Nanobody designs against an Erysipelothrix CCA tRNA nucleotidyltransferase

The target is the CCA tRNA nucleotidyltransferase of Erysipelothrix sp., or possibly one domain of it.

Target sequence: MSLLLSYLTSIEEETYLVGGAVRNYLLGLEYQDIDIVTKMKPQQVIDSFKDLEIDTKGVTFGNVKIYFDERWISITTFRKDFYKHHNRYPYKVEFVDTLEEDLMRRDFRVNTICYHQNRGIVDLLDGQKDLDCMLLTTVQDSVQSVQEDPLRMFRALRFCCQYNFDLSHELLVAIRNHHKLIQTISLNLTNEEKRLMKQGKYFSEKRKQYPNLFKIIYI

Starting nanobody, numbered sequentially along the chain: QVQLQESGGGLVAAGGSLRLSCAASGNKFNRYSFGWYRQAPGKERELVASIPLFDSTNYADSVKGRFTISRDNAKNTVYLAMASLKPEDTAVYYCAAANVYNVGSGGYSEEDYDYWGQGTQVTVSS

Structure prediction before any mutation:
Amino acid sequence: MSLLLSYLTSIEEETYLVGGAVRNYLLGLEYQDIDIVTKMKPQQVIDSFKDLEIDTKGVTFGNVKIYFDERWISITTFRKDFYKHHNRYPYKVEFVDTLEEDLMRRDFRVNTICYHQNRGIVDLLDGQKDLDCMLLTTVQDSVQSVQEDPLRMFRALRFCCQYNFDLSHELLVAIRNHHKLIQTISLNLTNEEKRLMKQGKYFSEKRKQYPNLFKIIYI
Amino acid sequence: QVQLQESGGGLVAAGGSLRLSCAASGNKFNRYSFGWYRQAPGKERELVASIPLFDSTNYADSVKGRFTISRDNAKNTVYLAMASLKPEDTAVYYCAAANVYNVGSGGYSEEDYDYWGQGTQVTVSS
């Protein structure tokens, strides 16, 4: 992993490891998915890995996947998302020039902590504070965030079950008041989130902590 | 906050081996970058090895190929395995820690390390 990040950084200095790998490393947990975010445009990423297997299915959203070191690695160009239809997918994206702009589209502040090959931890949105408190807070306004992607309501409870986060007050209220938006999500996606919640180390504890939320979401 | 306690020092013949341990007490071991420093009498303290983030490691040129830094997150312990020891390796060895939010990925700057152990003496005889 450090060789890949070092290679990409030599081409484009504005290249970062982001998301669950950084969060889980700081929590002392194993990390599974490798997500890299970069200023490089998708064609530059493709051109940098011509000798590897590449998956370009997500290229319209700025995403290129490469097969490296026996795993698929996600590389995403800095982007801003635009939503129109209250489904969980943006109808268009614009590539942007800064990490901070890219981080504004993400779900939870704890998932915005980044790692840079030369700069170390880069935490523009103060996700470390939330992580130290084991607090789950949306990057944007919580009502806006769950309206943009209603699956985030399930993801919030799943993260509580997997990692022992507490919901911020604003996020708790947003889920309670907007839970019916879940009905717009495919059953396959919601069932997968429920399965992952039940497998979480803290499932029983969080079900006791948030009994009314689990009643309206988990049923 | 973290408290560090070194162990495993002692007297060893040239060409011998030692393994130093640094037990870290306190919470959130994974929020720290670690390094080993050494100070010989009359000399400035110098970096020996560091293990900042994501299993990255750095070594002073004088110890490359002979020393290995590692960490065991389950035991909250950092190690320095020292092989092919030379008399010039004689020094007090210090474990140091820095909060990962306050340091770069290299962990080379001594000023970045806020927490230090008391040190353990390593003496290599000819």
């Amino acid at each position: 992993m450090s060789l890949l990040l070092s290679y990409l950084t030599s081409i484009e200095e504005e290249t970062y490891l982001v998301g669950g790998a950084v969060r889980n490393y700081l929590l002392g947990l194993e990390y599974q998915d490798i997500d890299i975010v970069t200023k490089m445009k998708p064609q530059q990423v493709i051109d940098s890995f011509k000798d590897l297997e590449i998956d370009t299915k997500g290229v319209t959203f700025g995403n290129v996947k490469i097969y490296f070191d026996e795993r698929w690695i996600s590389i995403t160009t800095f982007r801003k998302d635009f939503y129109k239809h209250h489904n969980r997918y943006p109808y268009k994206v614009e590539f942007v020039d800064t990490l901070e702009e890219d981080l504004m589209r993400r779900d939870f502040r704890v998932n915005t902590i980044c790692y840079h090959q030369n700069r170390g931890i880069v935490d523009l949105l103060d996700g470390q504070k939330d992580l130290d408190c084991m607090l789950l807070t949306t990057v944007q306004d919580s009502v806006q965030s769950v309206q943009e992607d209603p699956l985030r309501m399930f993801r919030a409870l799943r993260f509580c079950c997997q990692y022992n986060f507490d919901l911020s007050h604003e996020l708790l209220v947003a889920i309670r008041n907007h839970h019916k938006l879940i009905q717009t999500i495919s059953l396959n996606l919601t069932n997968e989130e429920k399965r992952l919640m039940k497998q979480g180390k803290y499932f029983s504890e969080k079900r006791k902590q948030y009994p009314n939320l689990f009643k309206i979401i988990y049923i | 906050q973290v408290q560090l306690q070194e162990s495993g020092g002692g007297l060893v013949a040239a060409g011998g081996s030692l393994r130093l341990s640094c037990a870290a007490s306190g919470n959130k071991f994974n929020r720290y970058s670690f390094g080993w420093y050494r100070q010989a009498p009359g000399k400035e303290r110098e970096l020996v090895a560091s293990i900042p983030l994501f299993d990255s490691t750095n070594y002073a040129d004088s110890v490359k190929g002979r020393f290995t830094i590692s960490r065991d997150n389950a035991k909250n312990t950092v190690y320095l395995a020292m092989a092919s020891l030379k008399p010039e390796d004689t020094a007090v060895y210090y474990c140091a820690a820095a909060n990962v939010y306050n340091v770069g990925s290299g962990g080379y700057s001594e000023e970045d390390y806020d927490y230090w152990g008391q040190g353990t003496q390593v003496t290599v005889s000819s």

All structures and binding effects here are model predictions, and experiments could show something different.

The first design applies R31I+F54M to the starting nanobody, the initial reference. Binder R31 contacts target L26 and forms a salt bridge with D132, while binder F54 sits among target M1, L17, V22, Y25, Y31 and Y115. Predicted binding is far weaker. No reliable pose emerges, and losing either the charge pair or the aromatic ring could be responsible.

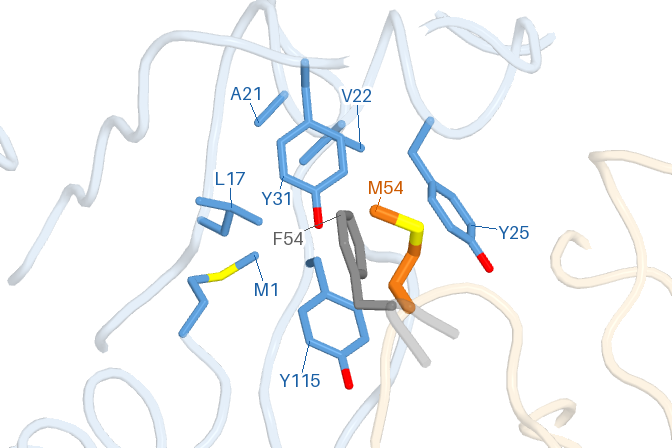
F54M overlaid on the reference pose near target V22, Y25 and Y115, with the old side chain gray, the new one orange and target residues blue. Only one of the repeated predictions is pictured each time, with dashes for its possible hydrogen bonds; the text goes by what most predictions agree on, which may be fewer bonds.

N30S+F54I+Y101R changes the same phenylalanine along with binder N30, beside target L26 and G28, and binder Y101, against target L26, I121 and Q128. The design ranks far lower. Its placement is uncertain, but removing two rings and bringing a charge to a largely nonpolar surface are plausible costs.

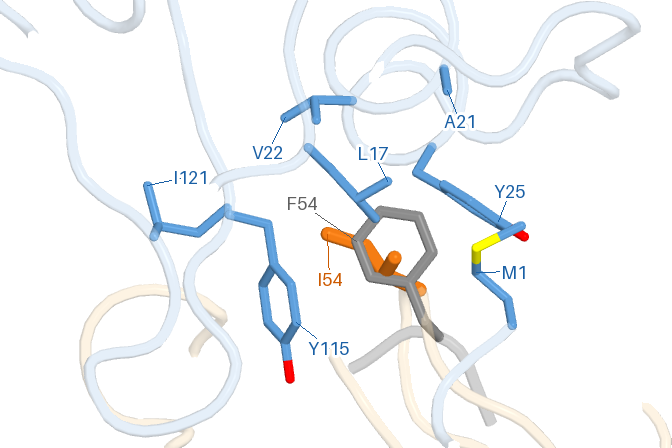
F54I with target L17, V22, Y25 and Y115.

S56N+A98G alters a CDR2 and a CDR3 residue, neither in steady contact with the target. The pair is predicted to be beneficial and becomes the reference. Binder N56 now hydrogen bonds to target Y115, and binder L53 reaches target G120. The longer amide probably helps, although G98, still without a lasting contact, could contribute through loop flexibility.

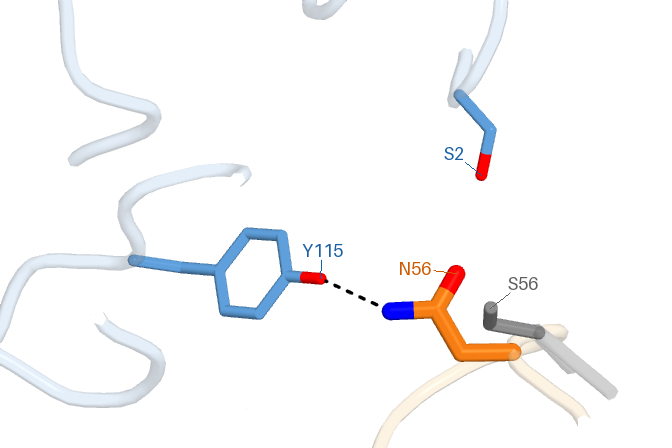
S56N with target S2 and Y115.

In N30G+L53P, the outgoing asparagine touches target G28, and the leucine lies against target Y25, Y115, G120 and I121. This design scores below the reference. Proline keeps only the tyrosines, glycine merely grazes the target, and binder F54 loses its backbone hydrogen bond to target Y25. New contacts from binder N56 and R71 apparently do not compensate.

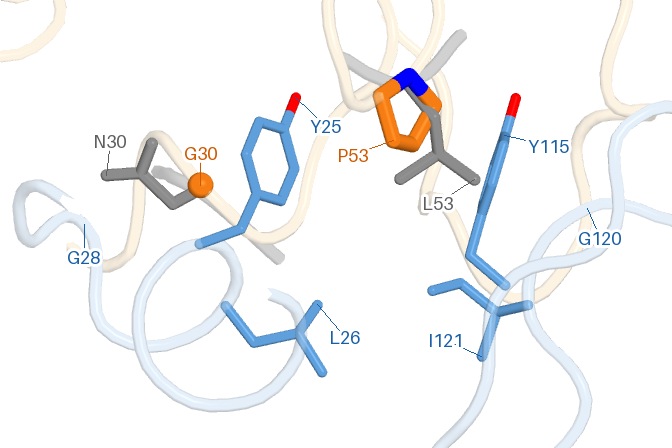
L53P+N30G with target Y25, G28, Y115 and I121.

Y101F+S105A removes two CDR3 hydroxyls. Binder Y101 rests on target I121, D123 and Q128, and binder S105 hydrogen bonds to the backbone of target Q117 and N118. Predicted binding is stronger, and both mutations carry forward. F101 adds target L26 and I113, while A105 lies against target N118 and R119. The less polar ring may settle better among aliphatic side chains, though neither mutation is tested alone.

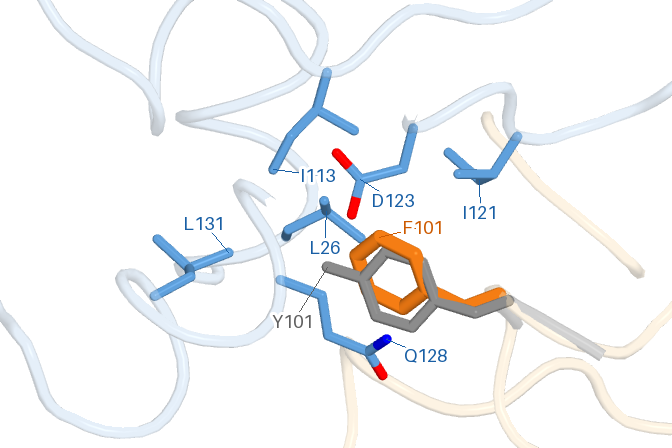
Y101F with target L26, I113, I121 and Q128.

N30S+F54Y+F101Y shortens the binder residue beside target L26 and G28 and adds hydroxyls to the rings that meet target V22 and I113, respectively. The result ranks far lower. There is no dependable pose to inspect, but burying hydroxyls at nonpolar sites may be costly.

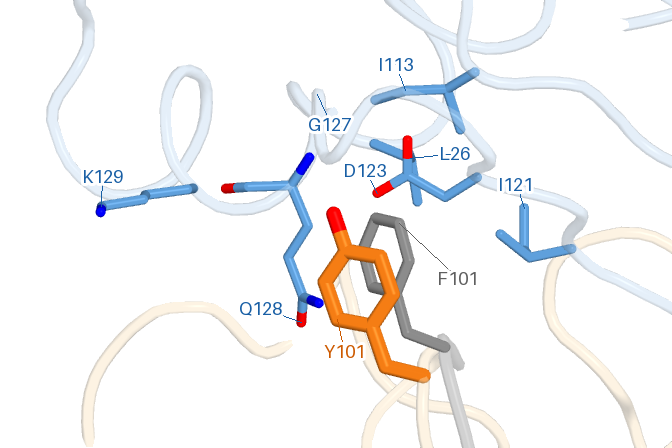
F101Y overlaid on the reference pose near target L26, I113 and I121.

F54Y+N56V changes the ring amid target L17, V22 and their neighboring tyrosines, plus the amide bonded to target Y115. Together they are predicted to be very harmful. The complex cannot be modelled with confidence. Valine cannot make the side-chain hydrogen bond, and tyrosine may fit poorly at position 54.

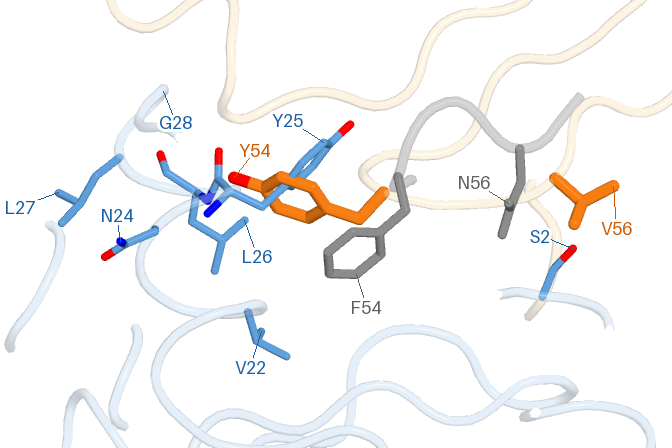
F54Y+N56V overlaid on the reference pose near target S2, V22 and Y25.

L53P alone replaces the leucine touching target Y25, Y115 and I121. It is predicted to be neutral, and the reference keeps leucine. Proline gives up target I121, and the backbone bond from binder F54 to target Y25 disappears, so both seem dispensable here. This points to N30G as the liability in N30G+L53P, although the reference has changed since.

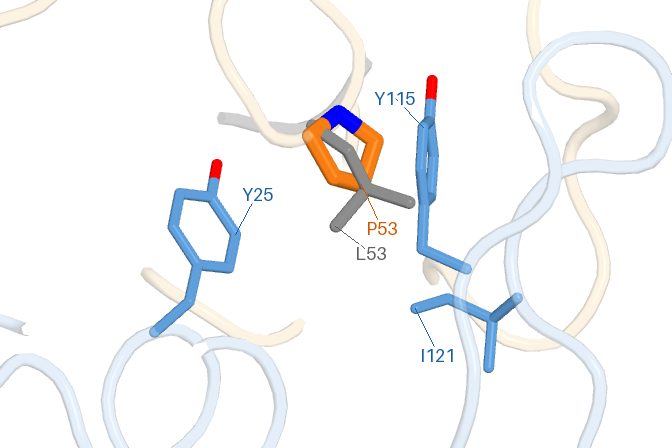
L53P with target Y25, Y115 and I121.

F54W+F101L enlarges the ring beside target V22 and Y25 and removes the one spanning target L26, I113, I121, D123 and Q128. The design scores far below the reference. Tryptophan retains its neighbors and adds a hydrogen bond to target Y31, whereas leucine reaches only target I121 and Q128. Lost packing at 101 is the visible suspect, but strain from tryptophan cannot be excluded.

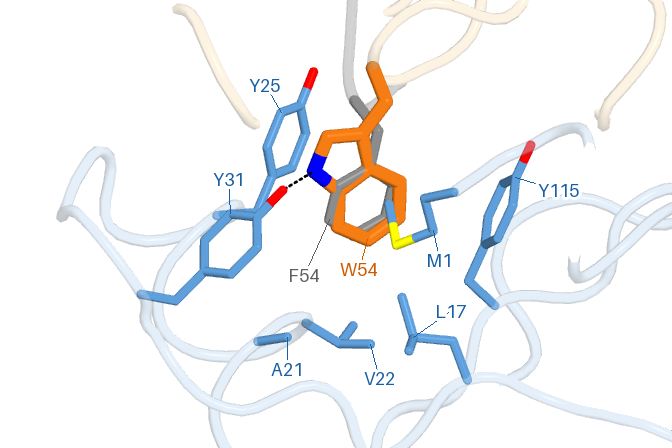
F54W with target M1, Y25, Y31 and Y115.

L53M puts an unbranched chain where leucine meets target Y25, Y115 and I121. It ranks higher and becomes the reference. Methionine keeps these partners and adds target L26, probably because its longer, flexible chain follows the hydrophobic surface more closely.

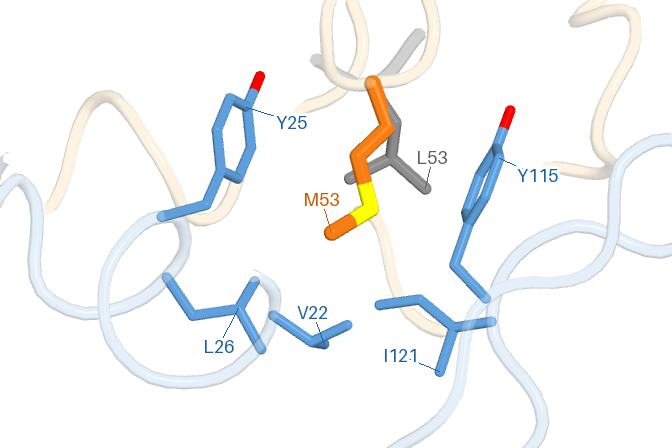
L53M with target Y25, L26, Y115 and I121.

M53I+F54L+F101S changes three binder residues that together cover the target's hydrophobic surface, including L17, V22, L26 and I113. Predicted binding is much weaker. None of the replacements reaches those target residues, and S101 offers only a hydrogen bond to target Q128. The shorter side chains likely leave too much surface uncovered.

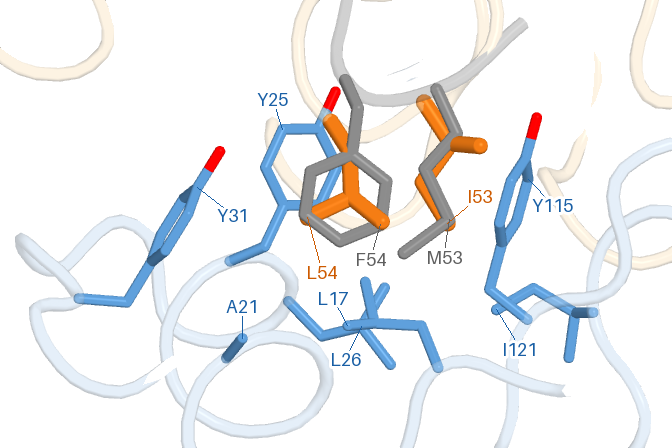
F54L+M53I with target L17, Y25, L26 and Y115.

N30T+F54V replaces the asparagine bonded to the backbone of target Y25 and the ring lodged between target V22, Y31 and Y115. The combination is predicted to be strongly deleterious. Threonine gains hydrogen bonds to the target backbone, but valine touches only target Y25, and binder M53 loses target L26. Extra polar bonds seem a poor substitute for the ring's packing.

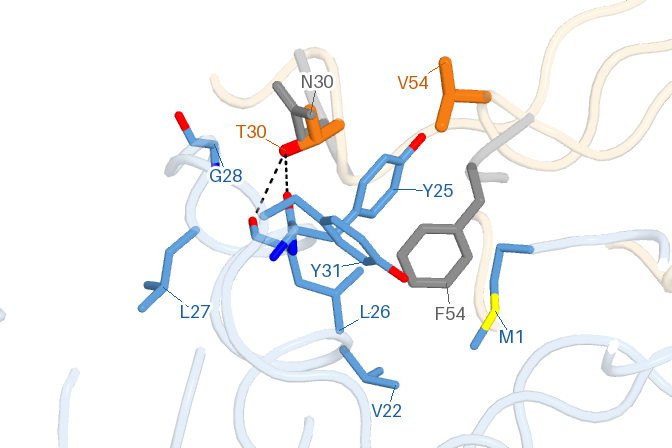
F54V+N30T with target V22, Y25, L26 and G28.

N30F+R31P+N56H exchanges binder residues that bond, respectively, to the target's Y25 backbone, D132 and Y115. The design ranks far lower. Without a trustworthy pose the cause is unclear, though proline removes the charge needed for the salt bridge and may distort CDR1.

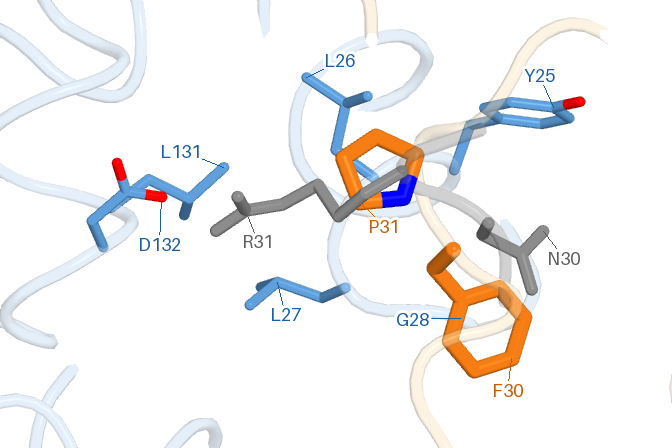
N30F+R31P overlaid on the reference pose near target Y25, L26 and D132.

N30D+N56H+A105Y changes the asparagines bonded to target Y25 and Y115, plus the alanine against target N118 and R119. It scores below the reference. Binder D30 retains only target G28, H56 bonds to target Y115 and Q117, and Y105 trades its packing for a backbone bond with target N118. Aspartate cannot donate asparagine's side-chain hydrogen bond, which may be part of the cost.

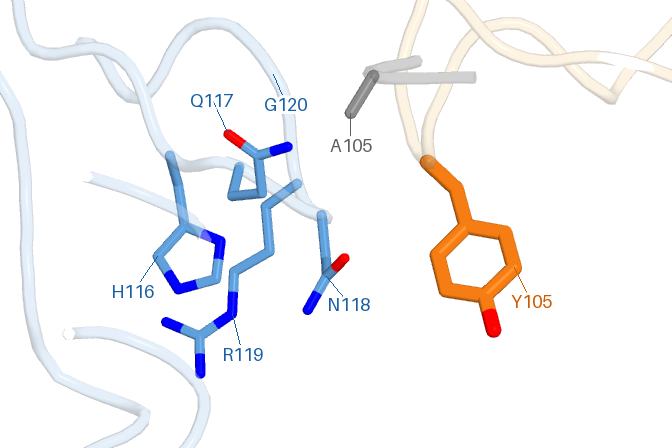
A105Y with target Q117, N118 and R119.

M53W+V100M enlarges two binder residues that share target I121, with M53 also touching target Y25, L26 and Y115. Predicted binding is far weaker. Tryptophan gains target V22 but loses L26, and M100 adds target Y25. Meanwhile binder F54 loses target V22 and Y115, suggesting that the added bulk crowds it out of place.

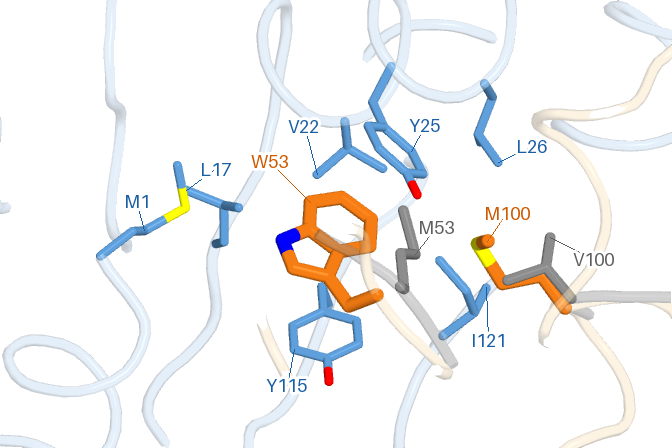
M53W+V100M with target V22, Y25, Y115 and I121.

G104R+A105G+G106R rewrites a CDR3 stretch where G104 brushes target R119, A105 rests on target N118 and R119, and G106 has no stable partner. The set is predicted to be helpful and is kept. Binder G105 forms a backbone-to-backbone hydrogen bond with target R119, and R106 packs against and bonds to target N118, while R104 remains peripheral. Binder D55 and N56 also gain bonds to the backbone of target S2 and Q117, respectively. This wider polar network may explain the gain, which cannot be assigned to one mutation.

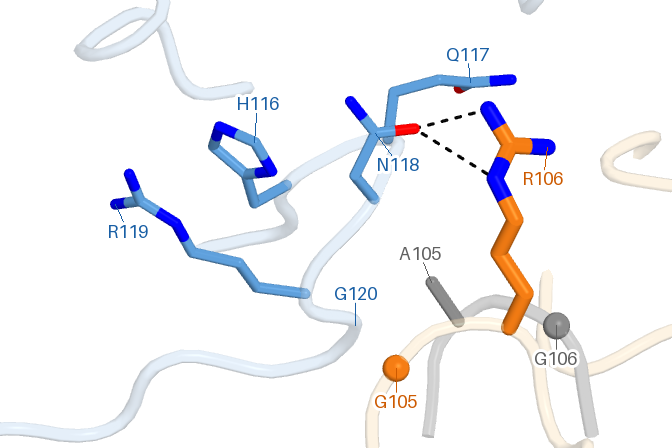
A105G+G106R with target Q117, N118 and R119.

N99V replaces a CDR3 residue that only skims target Q128. The design scores far below the reference and has no convincing pose. The contacts do not explain this, though the asparagine may support the loop's shape.

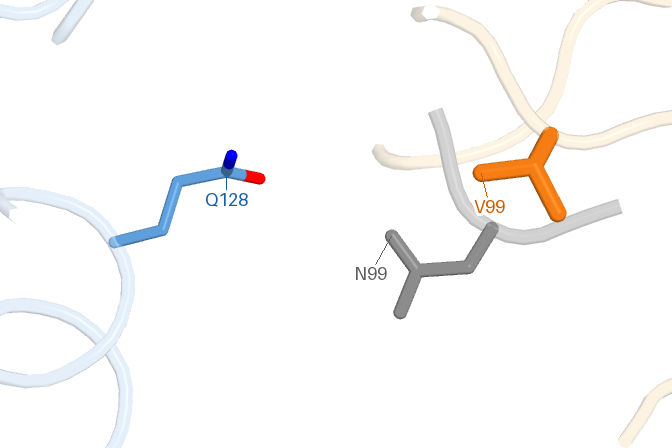
N99V with target Q128.

The best design overall is the one from the G104R+A105G+G106R step, carrying L53M+S56N+A98G+Y101F+G104R+S105G+G106R relative to the start. It ranks far higher than the starting nanobody, and its interface is predicted with confidence.

Final sequence: QVQLQESGGGLVAAGGSLRLSCAASGNKFNRYSFGWYRQAPGKERELVASIPMFDNTNYADSVKGRFTISRDNAKNTVYLAMASLKPEDTAVYYCAAGNVFNVRGRGYSEEDYDYWGQGTQVTVSS

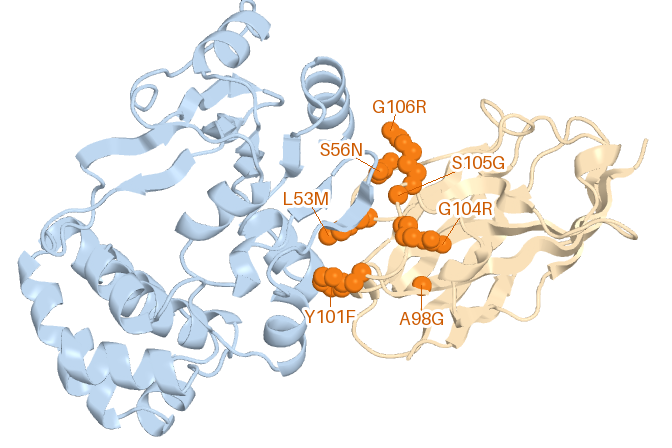
The final complex, with the target pale blue, the binder pale orange and side chains that differ from the start as orange spheres.

The predictions favor a binder with a closely fitted hydrophobic center: phenylalanine at 54 among target L17, V22, Y25, Y31 and Y115, phenylalanine at 101 against target L26, I113 and I121, and flexible methionine at 53 between them. Every design that replaces F54 ranks far lower, though each also carries other mutations.

Around that center, they favor polar binder residues: asparagine at 30 for the target's Y25 backbone, arginine at 31 for target D132, asparagine at 56 for target Y115 and Q117, and glycine and arginine at 105 and 106 along target R119 and N118. They argue against combinations that shrink or hydroxylate the central rings, add bulk at 53 and 100 together, or trade packing for extra hydrogen bonds. Binder N99 is also worth keeping, since valine there is predicted to be very harmful despite the position's slight contact with the target.